# Substitutions in an antibody Fv against a cold shock domain-containing protein

The target is a cold shock domain-containing protein from Bacteria candidate phyla.

Target sequence: MKGIIKKLSENGFGFITPDNGGKDVFFHANDVADEGFKSLQEGDAVMFQMGESPKGPKATDVKVAGAETSAEAEAAPSEESSEE

Starting Fv, with heavy chain (HC) and light chain (LC) each numbered sequentially: VH: QVQLTESGPGLVAPSQSLSITCTVSGFSLSNSSIHWVRQPPGKGLEWLVVIQSRRPPEYNSALKSRLSISKDNSKSQVFLKMNSLQTDDTAMYYCARRYKRDYWGQGTTLTVSS VL: DIELTQSPATLSVTPGDSVSLSCRASQSVLTFLHWYQQKSHESPRLLIKYISYRASGIPSRFSGSGSGTDFTLSINSVETEDFGMYFCQQIVSDPRTFGGGTKLEIK

Backbone model:
């Protein structure tokens, strides 16, 4: 899914507004790829997945989107299979 | 399979410069952050620098005047350059990446001695 | 720079004991504190992210707690494979400093 960083807290969490018009989605710094939370800025375009936590739905695997990120992101698809 | 491997000169004289290379495989360097950490013999860990894909590098301020970091995405390599080496730069040097879990190289030893 | 003080410097225990390792920061690190394990002659291994989030593949006997400046790594029922060095790291500001470490050794 794609969205825009709406809010970032210095306490290590934030919210994404999905491009599909859904409600804002919570995420924790632990759910940002590559320890990238400190590099995020409000208004950044991001890609993410929907996940769940004991406290409800959240965004996971949050990463900054490029103009055409899907083709380059798939240049190493074996990374996902080797992480299990 | 994700792998990181450090390589460097091993032994260098004081006041010289060096480059240590982190060669990666199993993931895209162009979309990843790579950290450098060193450990003097028998001592603790010291964070040096992170190179990021969409932001400027961030350096340990105590070492910033002597460090530079660069990468070549097409070769899957990150280069840590250090100038004005002193004997207390003797350490094991690691590169590391955090993806769903952390990945570290096995390290490369740098000895600074005349 | 933010200093991290780990105590005790050495902790001697018998397998099966439960232990707590302390990390104290010179100023608030908010939630941006990680824990690492390093066994002899090995690279460090991430245990806990952001105070309390276990990294992938870390056994549930490891847990983290704390806030602000005072943090604890707990190991419930130490196993023989757990002996080694433990480091905390703050990532709230650069340089992303590590603590001096706690050595967990067999009694």
């Amino acid at each position: 899914m794609k969205g825009i960083i709406k809010k970032l807290s210095e306490n290590g969490f934030g919210f994404i507004t999905p491009d599909n018009g859904g409600k804002d989605v919570f995420f924790h710094a632990n759910d940002v790829a590559d320890e990238g939370f400190k590099s995020l800025q409000e208004g950044d375009a991001v890609m993410f997945q929907m996940g769940e936590s004991p406290k409800g739905p959240k965004a996971t695997d949050v990463k900054v989107a490029g103009a055409e990120t899907s083709a380059e992101a798939e240049a190493a698809p074996s990374e996902e299979s080797s992480e299990e | 399979q994700v792998q990181l491997t450090e390589s460097g000169p091993g032994l260098v004289a004081p006041s010289q410069s060096l480059s240590i290379t982190c060669t990666v495989s199993g993931f895209s360097l162009s979309n990843s952050s790579i950290h450098w950490v060193r450990q003097p013999p028998g001592k603790g860990l010291e964070w040096l620098v992170v190179i990021q894909s969409r932001r400027p590098p961030e350096y340990n301020s105590a070492l910033k005047s002597r460090l530079s970091i660069s990468k070549d995405n097409s070769k899957s390599q990150v280069f840590l350059k250090m100038n004005s080496l002193q004997t207390d730069d003797t350490a094991m040097y690691y590169c590391a990446r955090r993806y769903k879990r952390d990945y570290w190289g096995q390290g490369t030893t740098l000895t600074v001695s005349s | 720079d933010i200093e991290l003080t780990q105590s005790p410097a050495t902790l001697s225990v018998t397998p099966g004991d439960s232990v707590s390792l302390s990390c104290r920061a010179s100023q608030s690190v908010l939630t941006f504190l990680h824990w690492y394990q390093q066994k002899s002659h090995e690279s460090p291994r991430l245990l806990i992210k952001y105070i309390s989030y276990r990294a992938s593949g870390i056994p549930s006997r490891f847990s983290g707690s704390g806030s602000g400046t005072d943090f604890t790594l707990s190991i419930n029922s130490v196993e023989t494979e757990d002996f080694g060095m433990y480091f905390c790291q703050q990532i709230v500001s650069d340089p992303r400093t590590f603590g001096g470490g706690t050595k967990l050794e067999i009694k």

All structures and binding effects described here are predicted by computation, and none is an experimental observation.

## CDR-H2 and CDR-L3

Step 1 changes HC S to R at position 53 and HC P to N at position 57. Predicted binding is about the same, so the starting design remains the current lead. Neither original residue has a steady partner. HC R53 only grazes target V64, G66 and A67, and HC N57 stays unengaged. As the pose shifts, HC Y99 meets target D34, but HC R55 loses its salt bridge to target D44.

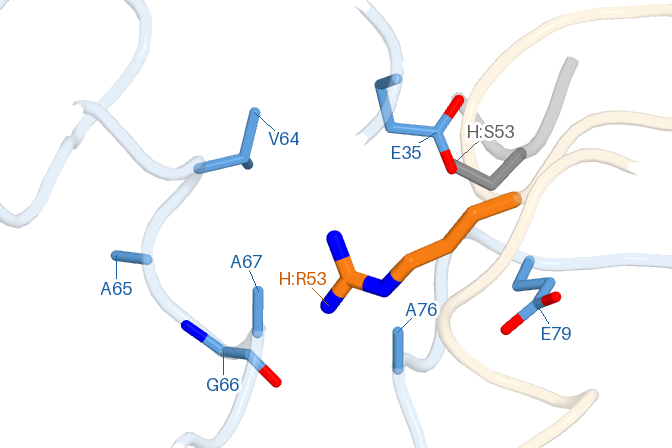
HC S to R at position 53 near target V64, G66 and A67, with the old side chain gray, the new one orange and target residues blue. Dashes in these pictures mark polar contacts in a single prediction; the text follows the consensus of the predictions, so the two can differ.

Step 2 pairs HC R to Q at position 55 with LC S to N at position 93, and is predicted to weaken binding. The neutral glutamine still rests against target S39, but gives up the hydrogen bond to its backbone and the salt bridge to target D44. These losses probably matter more than the faint contact between LC S93 and target K38, which also disappears.

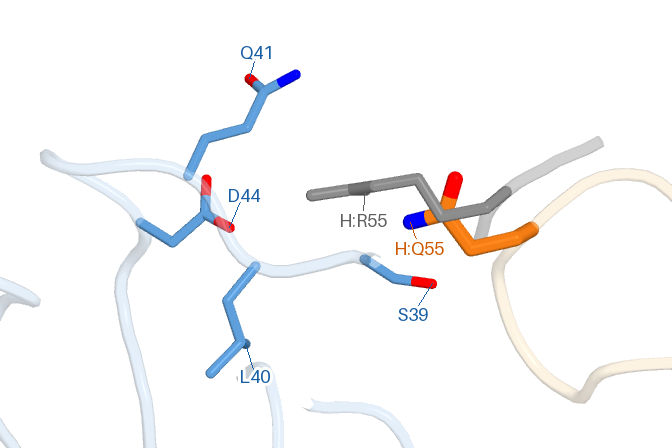
HC R to Q at position 55, with target S39, Q41 and D44.

Step 3 makes HC R to K at position 55 and LC D to E at position 94. Expected affinity is essentially unchanged, and neither is kept. Both charges are conserved, yet the Fv adopts a different pose. HC K55 trades the contacts with target S39 and D44 for a hydrogen bond to the target K38 backbone, while LC E94 lacks the aspartate's salt bridge to that lysine.

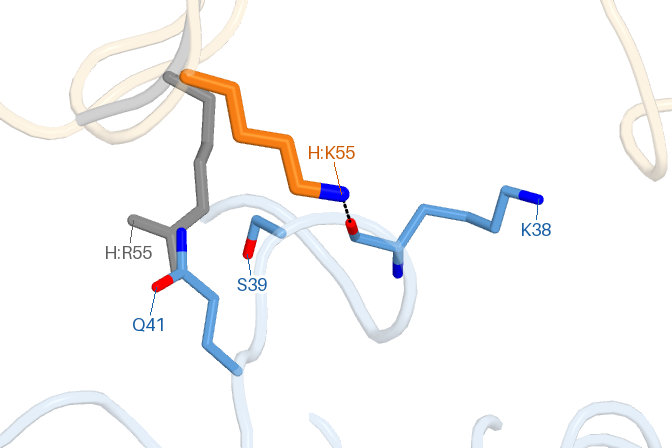
HC R to K at position 55 near target K38 and S39, with the old binder laid onto the new pose.

Step 4 introduces LC V to K at position 92 and LC R to E at position 96. The variant outperforms the starting design in silico and becomes the current lead. LC R96 holds a positive charge near target K38, and glutamate turns that repulsion into a salt bridge. This is the likeliest explanation, since LC K92 has no steady contact, though neither substitution is tested alone. HC S33 and HC S53 gain hydrogen bonds to target E35, while HC R55 releases target S39 and D44.

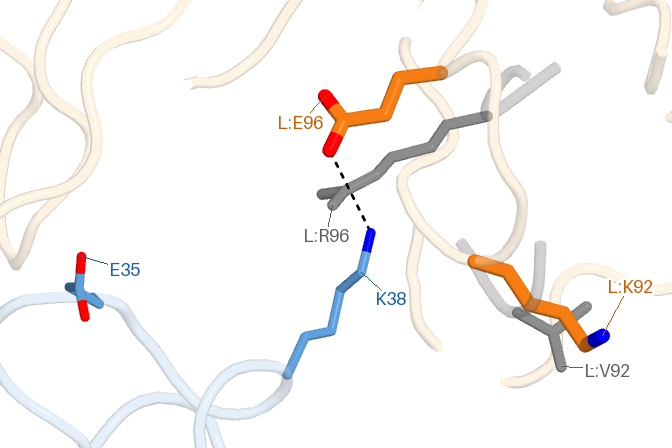
LC R to E at position 96 and V to K at position 92, with target E35 and K38.

## CDR-L1 and the heavy-chain loops

Step 5 combines LC F to H at position 32 with LC S to R at position 56, and is expected to reduce affinity. LC F32 lies against target E10, N11, G12 and F37. Histidine keeps only the packing with target F37, adding a hydrogen bond to the target E10 backbone, so the smaller, more polar ring seems to cover this patch less well. LC R56 merely brushes target E84.

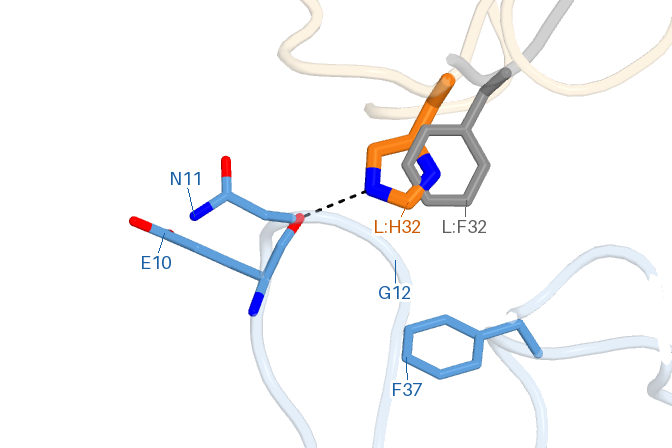
LC F to H at position 32, with target E10, N11, G12 and F37.

Step 6 changes HC G to R at position 26 and HC N to Y at position 31. It roughly matches the current lead in silico and is set aside. The tyrosine exchanges several faint contacts for packing against target G66 and A67, and the arginine scarcely reaches target E74. These contacts toward the target's acidic tail appear to add little.

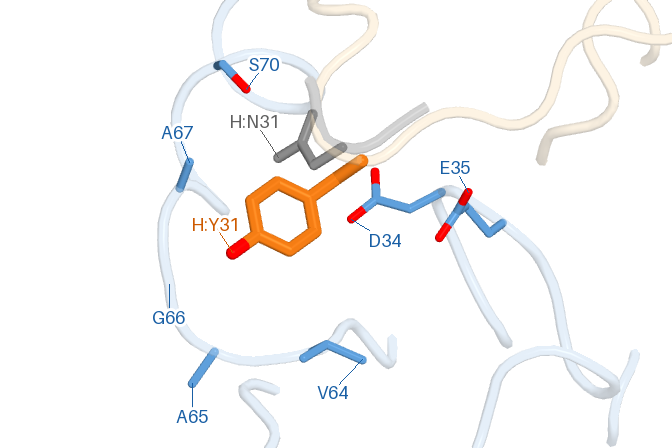
HC N to Y at position 31, with target D34, E35, G66 and A67.

Step 7 returns to HC S to R at position 53 and HC P to N at position 57. This time the pair is predicted to strengthen binding, and both are carried forward. HC R53 keeps the backbone hydrogen bond to target E35 and loses the serine's side-chain bond, but packs against target A67 and bonds to its backbone. HC N57 still has no steady partner. HC R54 and HC R55 settle against target S39, although HC R55 also nears the like charge of target K38. The contrast with step 1 suggests that the benefit depends on the light-chain substitutions of step 4.

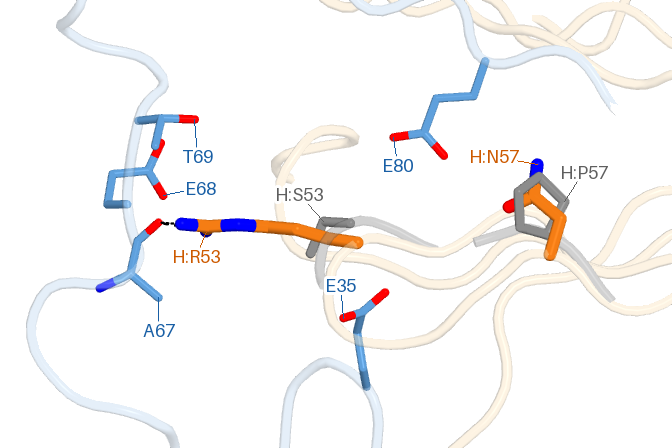
HC S to R at position 53 and P to N at position 57 near target E35 and A67, with the old binder laid onto the new pose.

Step 8 makes HC Y to D at position 99 and LC T to I at position 31. Together they are expected to enhance affinity, and this variant becomes the current lead. Isoleucine replaces a hydrogen bond to the target N11 backbone with packing over target N11 and G12. HC D99 gives up the tyrosine's packing against target E35 and G36 and bonds to the backbone of target D34, despite their like charges. LC K49 loses its hydrogen bond to target N30. The contacts do not reveal which substitution is responsible.

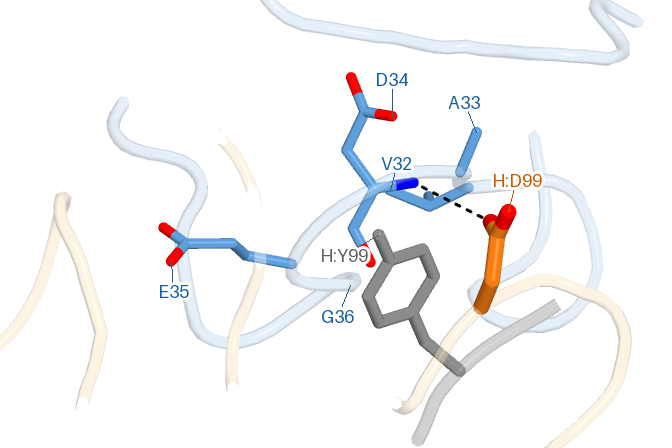
HC Y to D at position 99, with target D34, E35 and G36.

Step 9 tries HC N to G at position 31 and HC R to S at position 53. Predicted binding holds level, and the current lead stands. Glycine, like asparagine, only skims target D34 and E35. In the current lead, HC R53 no longer has a steady hold on target A67, so there may be little to lose. Serine preserves the backbone hydrogen bond to target E35 and adds one through its hydroxyl.

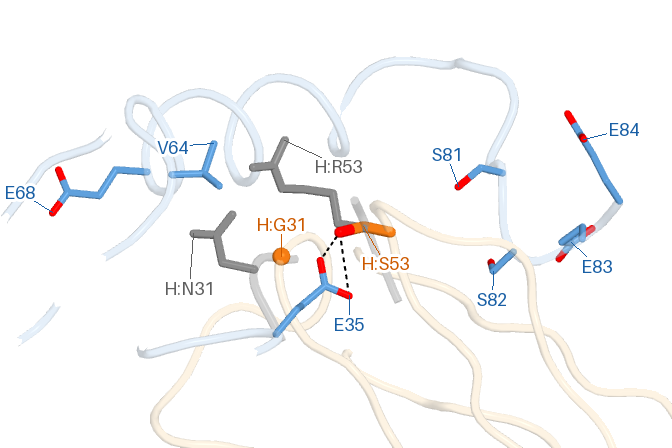
HC R to S at position 53 and N to G at position 31, with target E35, V64 and E68.

## Around target F37, K38 and S39

Step 10 changes LC F to M at position 32 and LC E to V at position 96. The variant underperforms the current lead by a wide margin in silico. Methionine still touches target F37, but its flexible chain may be a poor replacement for an aromatic ring. Valine removes a negative charge near target K38, although LC E96 makes only a faint contact in the current lead. HC R54 also loses its hydrogen bonds to target E35 and S39 as the pose shifts.

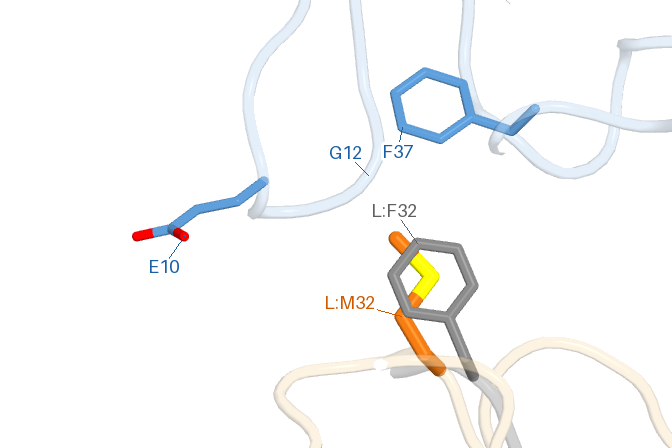
LC F to M at position 32, with target E10, G12 and F37.

Step 11, HC R to I at position 54 with LC L to S at position 30, is predicted to weaken binding. HC R54 hydrogen bonds to target E35 and S39, packs against target S39 and V64, and forms a salt bridge with target D44. Isoleucine offers only nonpolar contact with target V64 and A67. LC S30 swaps packing against target E10 for a bond to its backbone. New hydrogen bonds from HC S33 and HC R53 apparently fail to compensate.

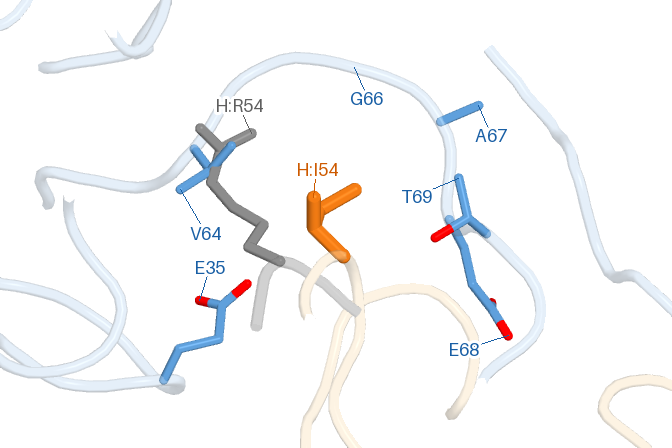
HC R to I at position 54 near target E35, V64 and A67, with the old binder laid onto the new pose.

Step 12 brings LC F to L at position 32 and LC I to L at position 91, and is expected to reduce affinity sharply. LC L32 loses target F37 and finds no other steady partner, whereas LC L91 retains the backbone hydrogen bond to target K38. The missing ring is therefore the likelier cause, although packing by HC R54 against target S39 and by LC Y50 against target H28 also lapses.

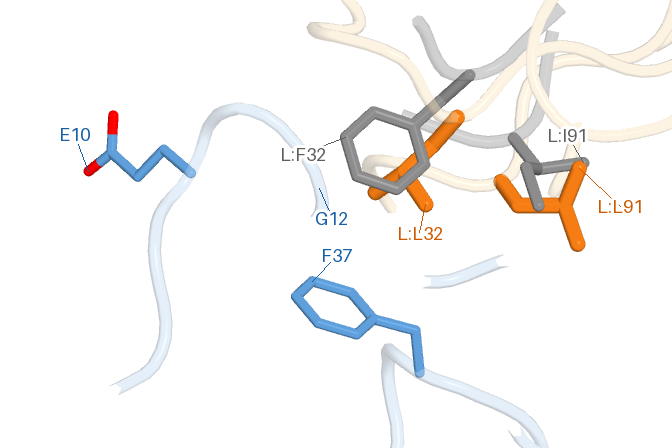
LC F to L at position 32 and I to L at position 91, with target E10, G12 and F37.

## CDR-H1 and the light-chain aromatics

Step 13 makes HC N to R at position 31 and HC S to Y at position 33. In silico, it underperforms the current lead. HC R31 turns faint contacts into a salt bridge with target D34 and packing against target E68, but approaches the positive target K63. HC Y33 leans on target E35 without the serine's hydrogen bond. The repulsion, the lost bond or both may outweigh the new bridge.

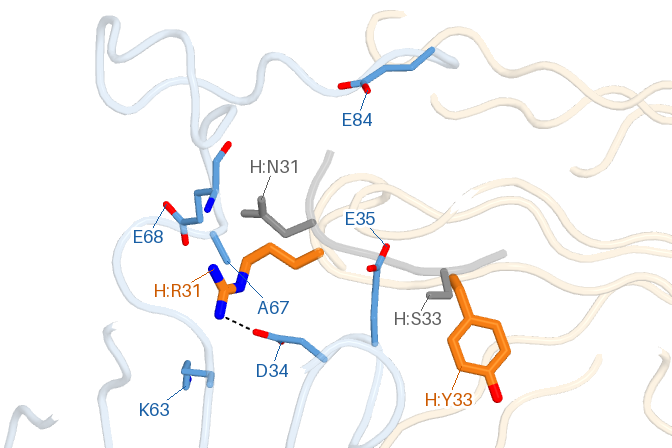
HC N to R at position 31 and S to Y at position 33, with target D34, E35, K63 and E68.

Step 14 combines HC N to F at position 31 with LC F to W at position 32. The pair is predicted to weaken binding. HC F31 reaches target A67, and the tryptophan spreads beyond target F37 to G12, A29 and K38 while bonding to the target E10 backbone. However, LC I31 leaves target N11, and LC D94 loses its salt bridge to target K38. The larger ring may gain contacts at its neighbors' expense.

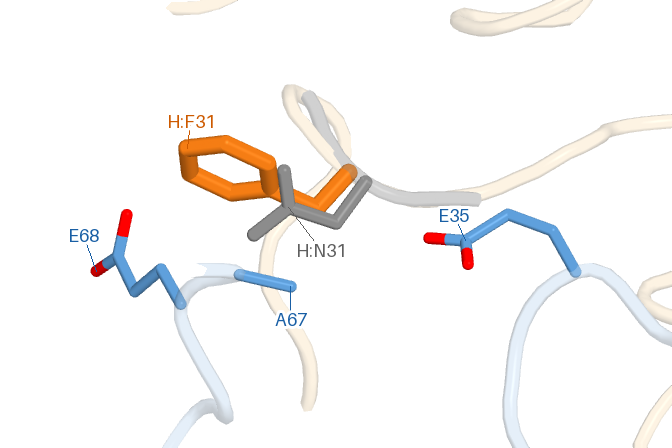
HC N to F at position 31 near target E35, A67 and E68, with the old binder laid onto the new pose.

Step 15 changes HC N to Y at position 31 and LC Y to L at position 50, and is expected to reduce affinity greatly. LC Y50 spans target H28, A29 and N30, whereas leucine misses the histidine. HC Y31 meets target A67, and HC R54 stops packing against target S39. Because HC Y31 is tolerated in step 6, albeit on an earlier lead, suspicion falls on the lost light-chain ring.

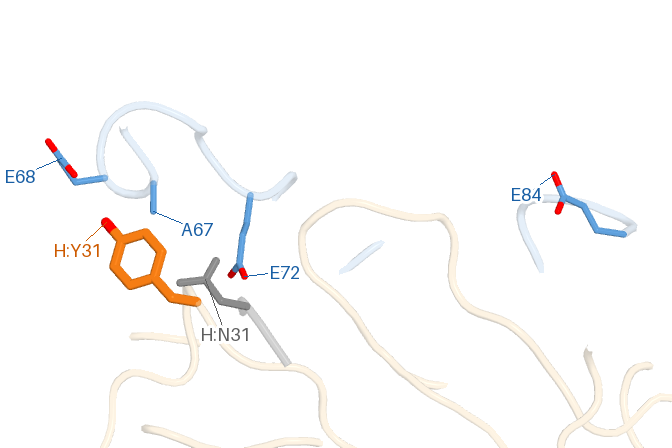
HC N to Y at position 31, with target A67 and E68.

## Contacts with target N11 and the stretch from D34 to S39

Step 16 pairs HC R to L at position 55 with LC I to T at position 91. This variant underperforms in silico. Leucine relieves the like-charge approach to target K38, but reduces the arginine's packing against target K38 and S39 to a light touch. HC R54 also loses its bond to target E35 and its packing against target S39. LC T91 keeps the backbone bond to target K38, so a loosened CDR-H2 is a plausible cause.

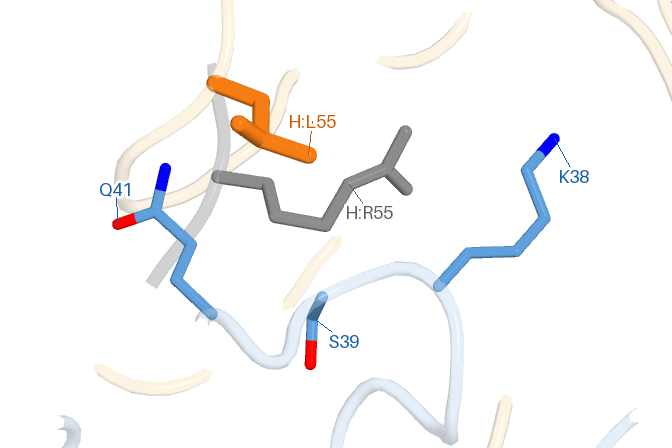
HC R to L at position 55, with target K38, S39 and Q41.

Step 17 introduces HC R to H at position 98 and LC I to N at position 31, and is predicted to weaken binding markedly. Asparagine replaces packing over target N11 and G12 with a hydrogen bond to the target N11 backbone, as made by the original threonine. Read alongside step 8, this suggests a preference for nonpolar cover. HC H98 loses only a faint contact with target D34, but removing positive charge near that acid could also matter.

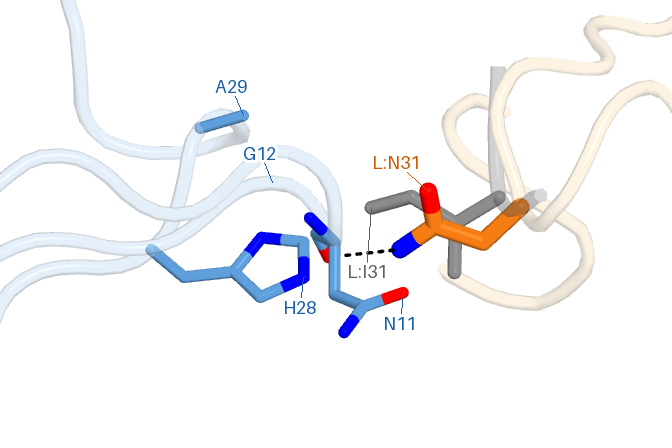
LC I to N at position 31, with target N11, G12, H28 and A29.

Step 18 makes HC S to A at position 33 and HC N to P at position 57. These substitutions are expected to reduce affinity, and the current lead stays. Lacking a hydroxyl, alanine touches target E35 without the serine's hydrogen bond. Neither residue at HC position 57 has a steady contact, though proline might alter the loop, where HC R55 loses its packing against target S39.

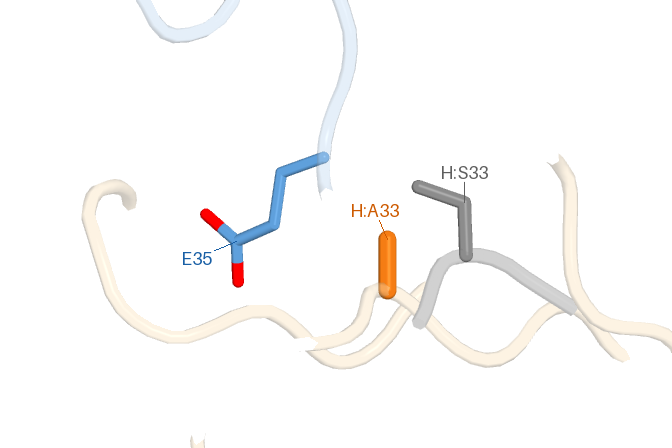
HC S to A at position 33, with target E35.

## What the target wants from a binder

The best design is the one from step 8, which far outperforms the starting Fv in silico and has a confidently predicted interface. It carries HC R53, N57 and D99 together with LC I31, K92 and E96.

Final sequences: VH: QVQLTESGPGLVAPSQSLSITCTVSGFSLSNSSIHWVRQPPGKGLEWLVVIQRRRPNEYNSALKSRLSISKDNSKSQVFLKMNSLQTDDTAMYYCARRDKRDYWGQGTTLTVSS VL: DIELTQSPATLSVTPGDSVSLSCRASQSVLIFLHWYQQKSHESPRLLIKYISYRASGIPSRFSGSGSGTDFTLSINSVETEDFGMYFCQQIKSDPETFGGGTKLEIK

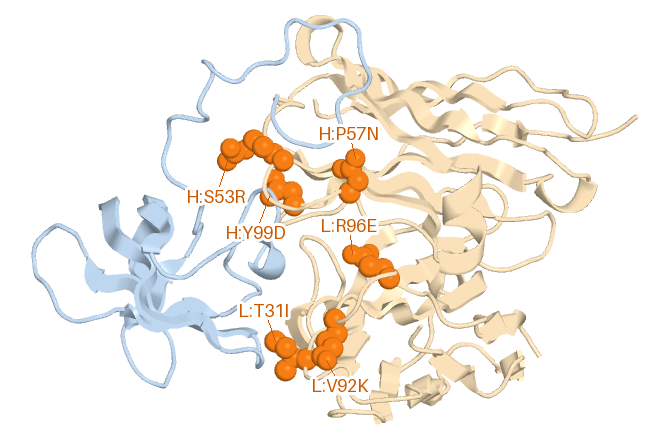
The final complex, with the target pale blue, the binder pale orange and side chains that differ from the start as orange spheres.

Because the substitutions come in pairs, preferences at single positions are inferences. On the light chain, the predictions favor phenylalanine at LC 32 against target F37, tyrosine at LC 50 across target H28 to N30, and a nonpolar side chain at LC 31 over target N11 and G12. Near target K38, they favor acidic residues at LC 94 and 96.

On the heavy chain, they favor a small hydrogen-bond donor at HC 33 for target E35, arginine at HC 54 for target S39 and D44, and a long, basic side chain at HC 55. The best design also sets HC D99 against the target D34 backbone and HC K100 in a salt bridge with target D61. HC 53 bonds to target E35 through its backbone and appears to accept serine or arginine.

The predictions argue against a positive charge at LC 96, and against replacing LC F32 with histidine, methionine, leucine or tryptophan. They also give no support to enlarging HC 31 toward the target's tail, where added contacts never come with better predicted binding.